The site on protein disulfide isomerase PDI3 from Hexamita inflata posed a mixed chemical problem: acidic strand residues lay near an aromatic loop and a helix bearing tryptophans and charges. A binder had to cover greasy surface without stranding polar groups. The binder here was a nanobody, and both chains are numbered sequentially, not by an antibody scheme.

Target: MIALVVSFSQVLDVTNNLGQEIKKNKYILVNYCDTKNKFCNILKPKYDELAVQMESSQFVIAFIDCSLNKDSCKNNEVNNYPTLNLYISGKLVEEYNFGPKEVVDIKKWLQAWDGKEL

Starting nanobody: QVQLQESGGGLVQAGDSLRLSCAASGRTISRDSLGWFRQAPGKEREFVAGISGIVGITHYADFVKGRFTISRDNVKNTVYLQMNSLKPEDTAVYYCAAASSAASGEVNPKNAYWGQGTQVTVSS

This is the structural model for those sequences.
């Protein structure tokens, strides 16, 4: 049997290639975090589960550690952590604001973007 | 200069309804993410309701339990919070907030703006 080449439920680490992955993937959600930040640590297991639930979708679920690449996060104007930014076709379309950072809520928001562009 | 102004608060009895309004000036908020927050004395400010700027998805804190509805009127540049079945526990200062998105054409789309707040008091 042919082995499945899948973009598995794994959160894609884009710490060293954020710009490339934003351009490469039609739909990519980026979690901007510092791994020493308390709220980032609270989000992490939920974000891991989101990636599992989105594995069959076109959305790439990605993470950047801003403590290891401060310039990339600064250039994207991220001022606090966590920040969840959705990119479609290489463009930032929306930050997830003013909602619970729970799997069900983030997934509902992403699904509303499915098939859309600015 | 961007300003958000809440109105519609007041003193009501448990079980009553209120509609809060938040009018924006200095920018069009039709593509912003919008939110309502509240702060009771001695407590931290907490999320109540939100609506995403582009796709219009709404979110609510668990304590809302279907009692509140967020909506916007882009013609009036205004966001609303319809509050039904009010309880004494809902007593707080209510704040609206707006955050721009990349779709708004803002150079810094992550700026958030806050209103001054409106008092809601629910007596038993």
């Amino acid at each position: 049997m042919i082995a499945l080449v899948v973009s598995f439920s794994q959160v894609l680490d884009v710490t060293n290639n954020l710009g490339q992955e934003i351009k490469k993937n039609k739909y990519i959600l980026v979690n901007y975090c510092d791994t020493k930040n308390k709220f980032c640590n609270i989000l992490k297991p939920k974000y891991d589960e989101l990636a599992v639930q989105m594995e069959s979708s076109q959305f790439v679920i990605a993470f950047i550690d801003c403590s290891l690449n401060k310039d990339s996060c600064k250039n994207n104007e991220v001022n606090n952590y966590p920040t969840l930014n959705l990119y479609i076709s290489g463009k930032l379309v929306e930050e997830y604001n003013f909602g619970p950072k729970e799997v069900v809520d983030i997934k509902k928001w992403l699904q509303a973007w499915d098939g859309k562009e600015l | 200069q961007v300003q958000l102004q809440e109105s519609g608060g007041g003193l009501v009895q448990a079980g009553d309804s209120l509609r809060l309004s938040c009018a924006a000036s200095g920018r069009t908020i039709s593509r912003d993410s919008l939110g309502w927050f509240r702060q009771a004395p001695g407590k931290e400010r907490e999320f109540v309701a939100g609506i995403s700027g582009i796709v219009g998805i709404t979110h609510y804190a668990d304590f809302v339990k279907g009692r509140f509805t967020i909506s916007r009127d882009n013609v009036k540049n205004t966001v609303y919070l319809q509050m039904n079945s009010l309880k004494p526990e809902d007593t707080a200062v209510y704040y609206c907030a707006a955050a721009s998105s990349a779709a708004s054409g803002e150079v810094n789309p992550k700026n958030a703006y806050w209103g001054q707040g409106t008092q809601v008091t629910v007596s038993s």

Every structure and effect below was computed from a prediction of the interface, not measured. Each variant was made from the working design, the best so far, and its mutations were dropped unless noted. Mutations always refer to the binder.

## Variant 1: I57→L, N108→T

In CDR2, I57 lay against the target's helical K108 and A112; in CDR3, N108 grazed target E77. The predicted effect on binding was strongly unfavorable. L57 met target K108 and W109, T108 had no steady partner, and hydrogen bonds from binder T58 to target K108 and binder H59 to target D105 disappeared. Leucine's shape may have displaced CDR2, though neither mutation was tested alone.

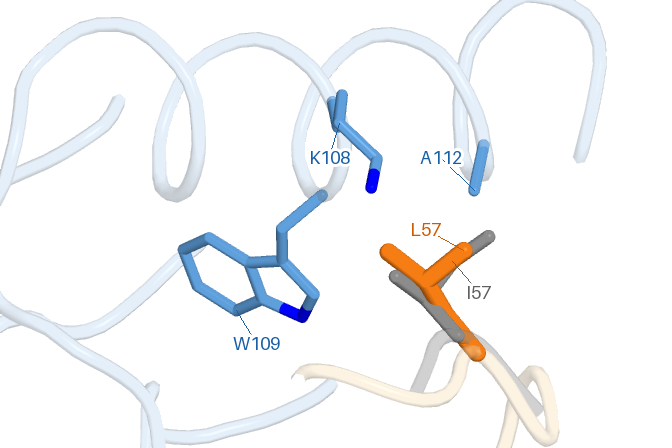
I57→L beside target K108, W109 and A112, with the old side chain gray, the new one orange and target residues blue. The close-ups each come from a single predicted structure, whose polar contacts are dashed; the discussion ignores those that don't recur across predictions.

## Variant 2: S52→F, V55→I

Within CDR2, S52 brushed target E94 and W109, while V55 rested on target A112 and W113. This variant was predicted to bind far more weakly than the working design. It had no reliable docked position, so crowding by the larger side chains is only a guess.

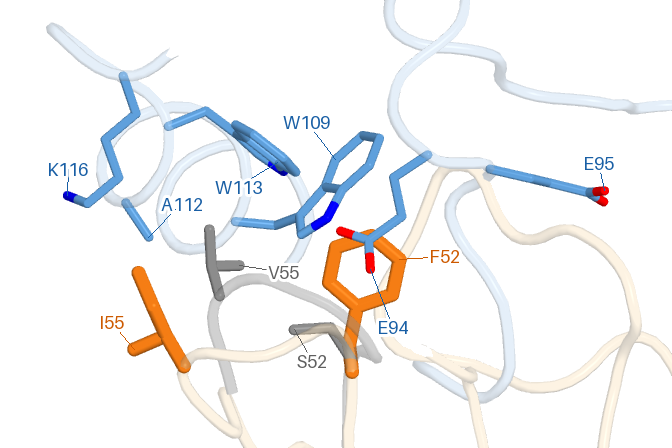
S52→F and V55→I laid onto the earlier pose, near target E94, W109, A112 and W113.

## Variant 3: G50→V, A103→L

G50 in CDR2 skimmed the target's loop residue F98, and A103 in CDR3 touched target L118. The pair made a much weaker predicted hit. Neither replacement held a steady contact, and binder H59 lost target G99, suggesting that added bulk shifted the fit.

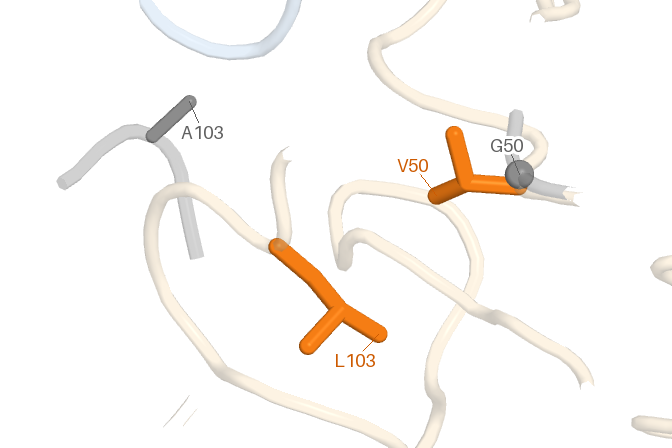
G50→V and A103→L, with the old binder laid onto the new pose and no target residue close enough to draw.

## Variant 4: I57→V

I57 sat against target K108 and A112. Shortening it was predicted to benefit binding, and this became the working design. V57 contacted target K108 and W109, as leucine had, so its compact, beta-branched shape probably mattered more than its partners. The gain came despite losing the salt bridge between binder K110 and target E95.

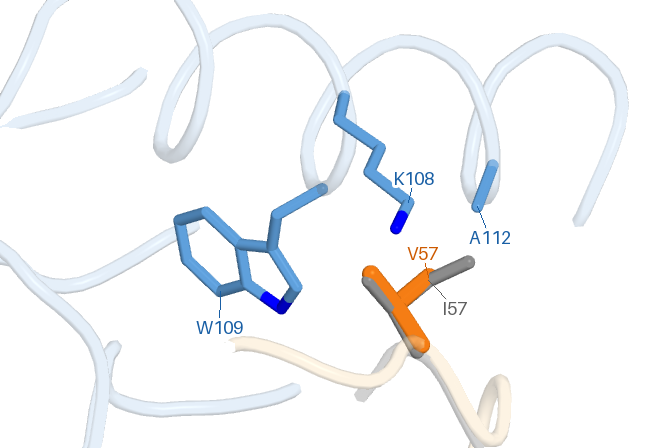
I57→V beside target K108, W109 and A112.

## Variant 5: S33→F, S52→N

S33 in CDR1 touched target F98, and S52 lightly met target E94 and W109. These mutations left the modelled hold much looser. No dependable pose emerged. Both variants enlarging position 52 had now fared this way, hinting at limited room, though each carried a second mutation.

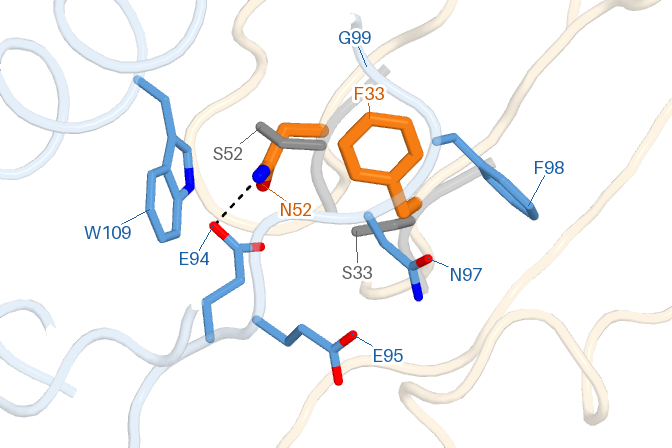
S33→F and S52→N near target E94, F98 and W109.

## Variant 6: V57→I, V107→F

V57 lay against target K108 and W109; V107 in CDR3 had no steady contact. The computed effect was unfavorable. I57 swapped target W109 for A112 again, and F107 found no partner, consistent with the earlier preference for valine at 57.

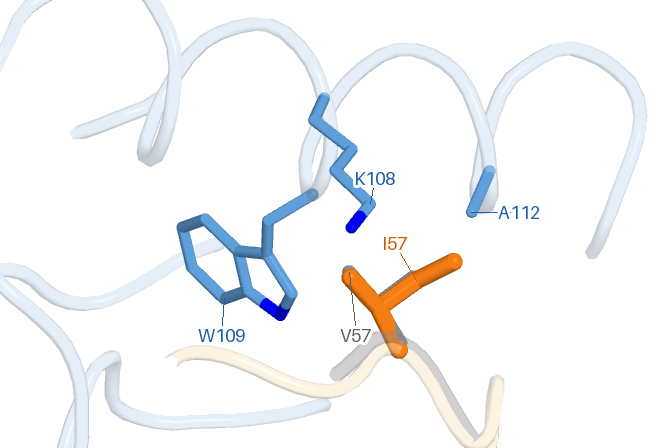
V57→I beside target K108, W109 and A112.

## Variant 7: A102→Y, V107→A

A102 in CDR3 touched the target's strand residue L92, while V107 had no regular partner. The variant was predicted to bind about as strongly as the working design. Y102 only skimmed target L92, V93 and E94, apparently finding no pocket for its ring, and A107 stayed unengaged.

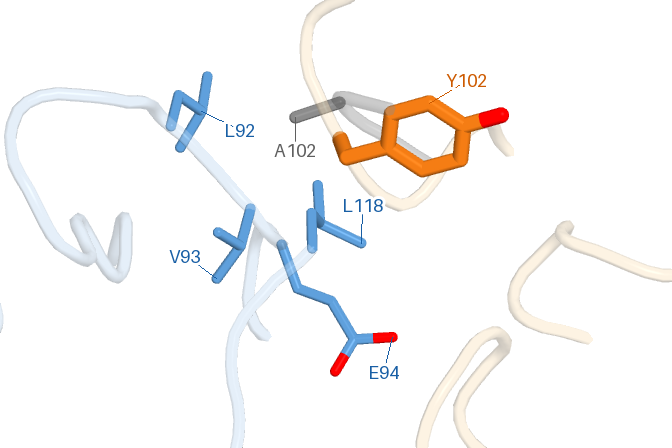
A102→Y near target L92, V93 and E94.

## Variant 8: A99→K, K110→R

In CDR3, A99 touched target F98, and K110 by now had no steady contact. This was a stronger predicted hit and became the working design. K99 formed a salt bridge with target E95 and lay along N97 and F98, while R110 brushed several target residues, including E77 and E95. Lysine plausibly suited this spot by offering hydrocarbon to the ring and charge to the acid, although it was not tested alone.

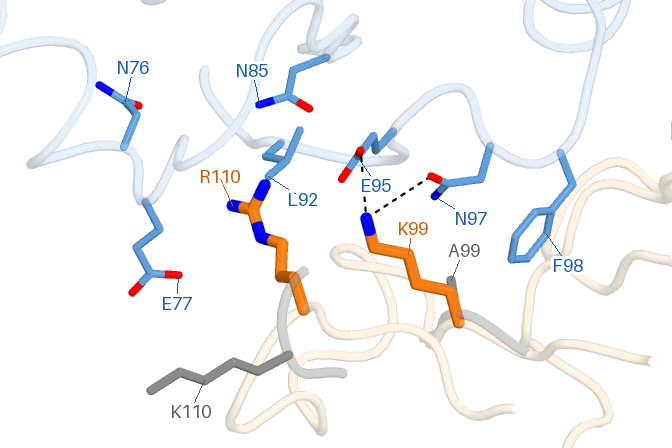
A99→K and K110→R near target E77, E95, N97 and F98.

## Variant 9: A102→K, R110→K

A102 met target L92, and R110 had glancing contacts around target E77 and E95. The changes were predicted to be roughly neutral. K102 grazed target L92 and V93, and K110 only N79. Arginine seemed dispensable, pointing to K99 as the likelier source of the previous gain.

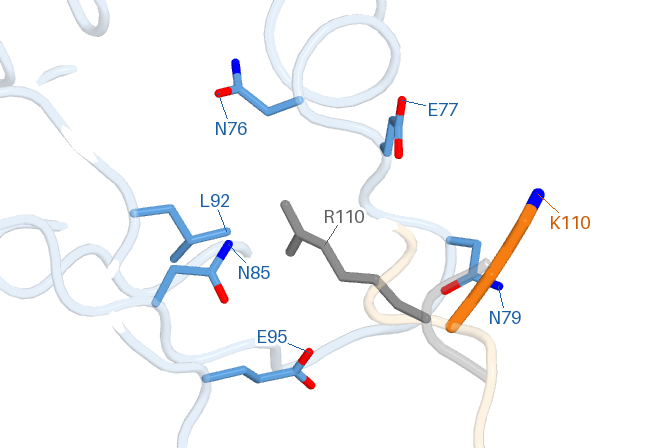
R110→K near target E77, N79 and E95.

## Variant 10: L34→M

L34 in CDR1 lay at the fringe of target F98. Methionine left the modelled hold about as it was. Its contact was equally faint, so the extra flexibility apparently added little.

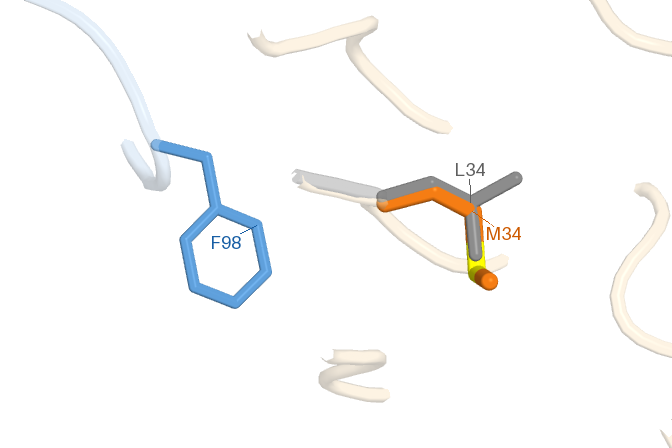
L34→M near target F98.

## Variant 11: G50→M, R110→S

G50 skimmed target F98, and R110 loosely met the surface around target E77 and E95. The predicted effect was strongly unfavorable. Yet M50 contacted target F98 and G99, binder A112 reached F98, and S110 hydrogen-bonded to target N79. As with valine at 50, binder H59 lost target G99. The contacts do not settle the cause, though methionine may have been too bulky.

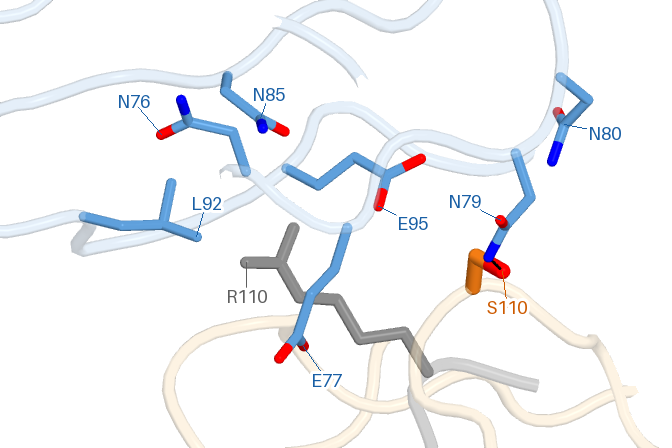
R110→S near target E77, N79 and E95.

## Variant 12: H59→F, A98→G

H59 in CDR2 touched target Y96, G99, P100 and D105, hydrogen-bonding to the last; A98 in CDR3 grazed target F98. Predicted binding was about as strong as before. F59 kept those neighbors without the hydrogen bond, and G98 remained marginal, suggesting that a ring at 59 mattered more than its polarity.

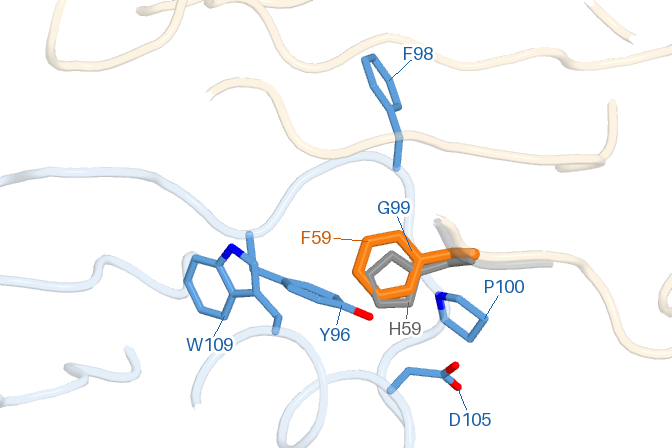
H59→F near target Y96, G99, P100 and D105.

## Variant 13: L34→F, A112→S

L34 brushed target F98, while the binder's A112 in CDR3 had no steady partner. The result was a comparable predicted hit. F34 still only brushed the ring and S112 stayed unengaged, so both seemed peripheral. Binder I54 lost its packing against target E94 at no evident cost.

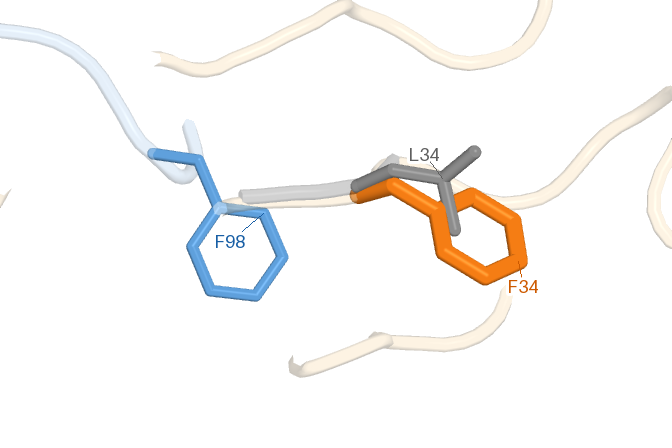
L34→F near target F98.

## Variant 14: G53→L, V57→L

The backbone of G53 in CDR2 hydrogen-bonded to target E94, and V57 met target K108 and W109. The pair was predicted to be highly detrimental. L57 kept those partners, but L53 lost contact, and backbone bonds from binder I54 to E94 and binder T58 to K108 vanished. A new bond from binder S33 to E94 evidently did not compensate. The loop may need glycine's conformational freedom, but both leucine-57 variants lost the T58 bond, so either mutation could have contributed.

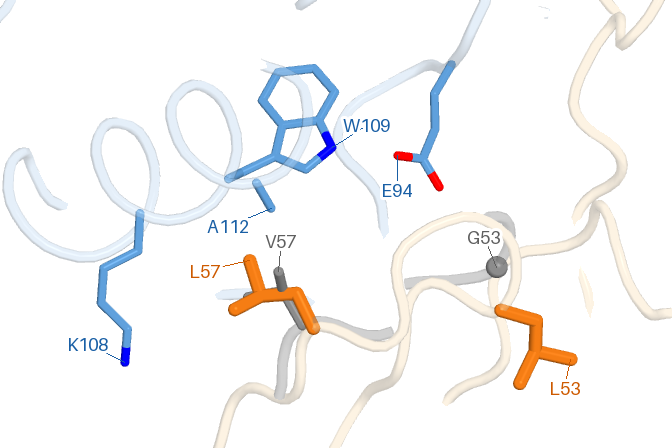
G53→L and V57→L near target E94, K108 and W109.

## Variant 15: S33→I, R110→I

S33 touched target F98, and R110 remained loosely placed near target E77 and E95. The modelled hold was essentially unchanged. I33 spread across target E94, E95, N97 and F98, while I110 grazed N79. Covering largely polar surface with hydrocarbon probably earned little.

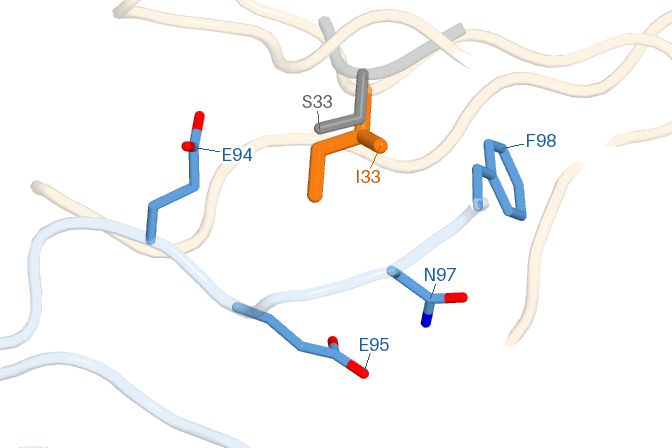
S33→I beside target E94, E95, N97 and F98.

## Variant 16: G50→S, S100→R

G50 skimmed target F98, and S100 in CDR3 had no steady contact. The predicted effect was favorable, and both mutations were kept. S50 nestled against F98, R100 brushed target N97, and binder S101 gained a backbone-to-backbone hydrogen bond with target E95. Binder H59 now bonded to the backbone of target D105 and lost G99, so that loss alone cannot explain the earlier setbacks at 50. Serine may have filled a gap too small for valine or methionine, but the credit cannot be separated from R100.

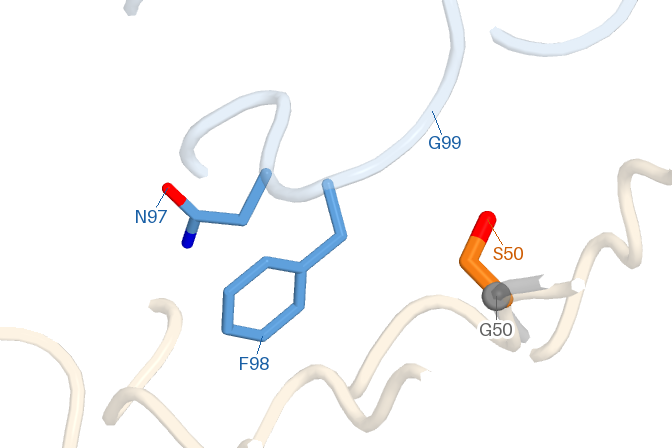
G50→S near target N97, F98 and G99.

## What the predictions favor

The last variant was the best overall, with a confidently modelled interface and far better predicted binding than the start. It carried G50→S, I57→V, A99→K, S100→R and K110→R.

Final nanobody: QVQLQESGGGLVQAGDSLRLSCAASGRTISRDSLGWFRQAPGKEREFVASISGIVGVTHYADFVKGRFTISRDNVKNTVYLQMNSLKPEDTAVYYCAAKRSAASGEVNPRNAYWGQGTQVTVSS

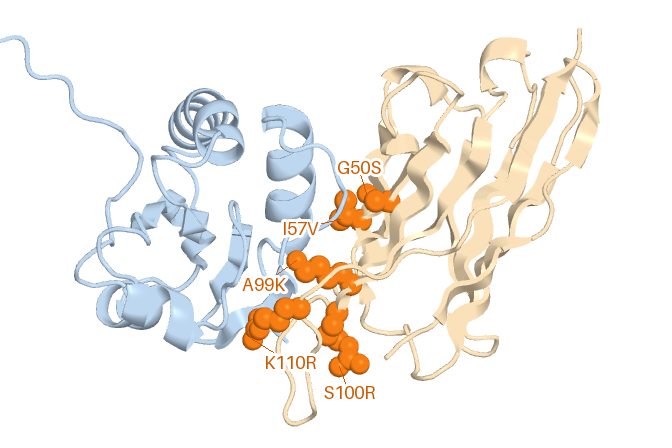
The final complex, with the target pale blue, the binder pale orange and side chains that differ from the start as orange spheres.

The predictions favor enclosing target F98 with the binder's framework F37 and F47, small residues at 50 and 97, and a lysine at 99 that also pairs with target E95. Along the target's strand, they favor backbone hydrogen bonds from binder 53–55 to E94 and from 101 to E95. The target's helix suits aliphatic side chains at binder 54 and 55, compact valine at 57 and a backbone bond from T58, with histidine or phenylalanine at 59 beside target Y96 and P100.

Binder positions 34, 102 and 110 appeared tolerant, although R110 ended in a salt bridge with target E77. Bulk at 50, 52 or 53 and leucine at 57 are best avoided, bearing in mind that those warnings all came from paired mutations.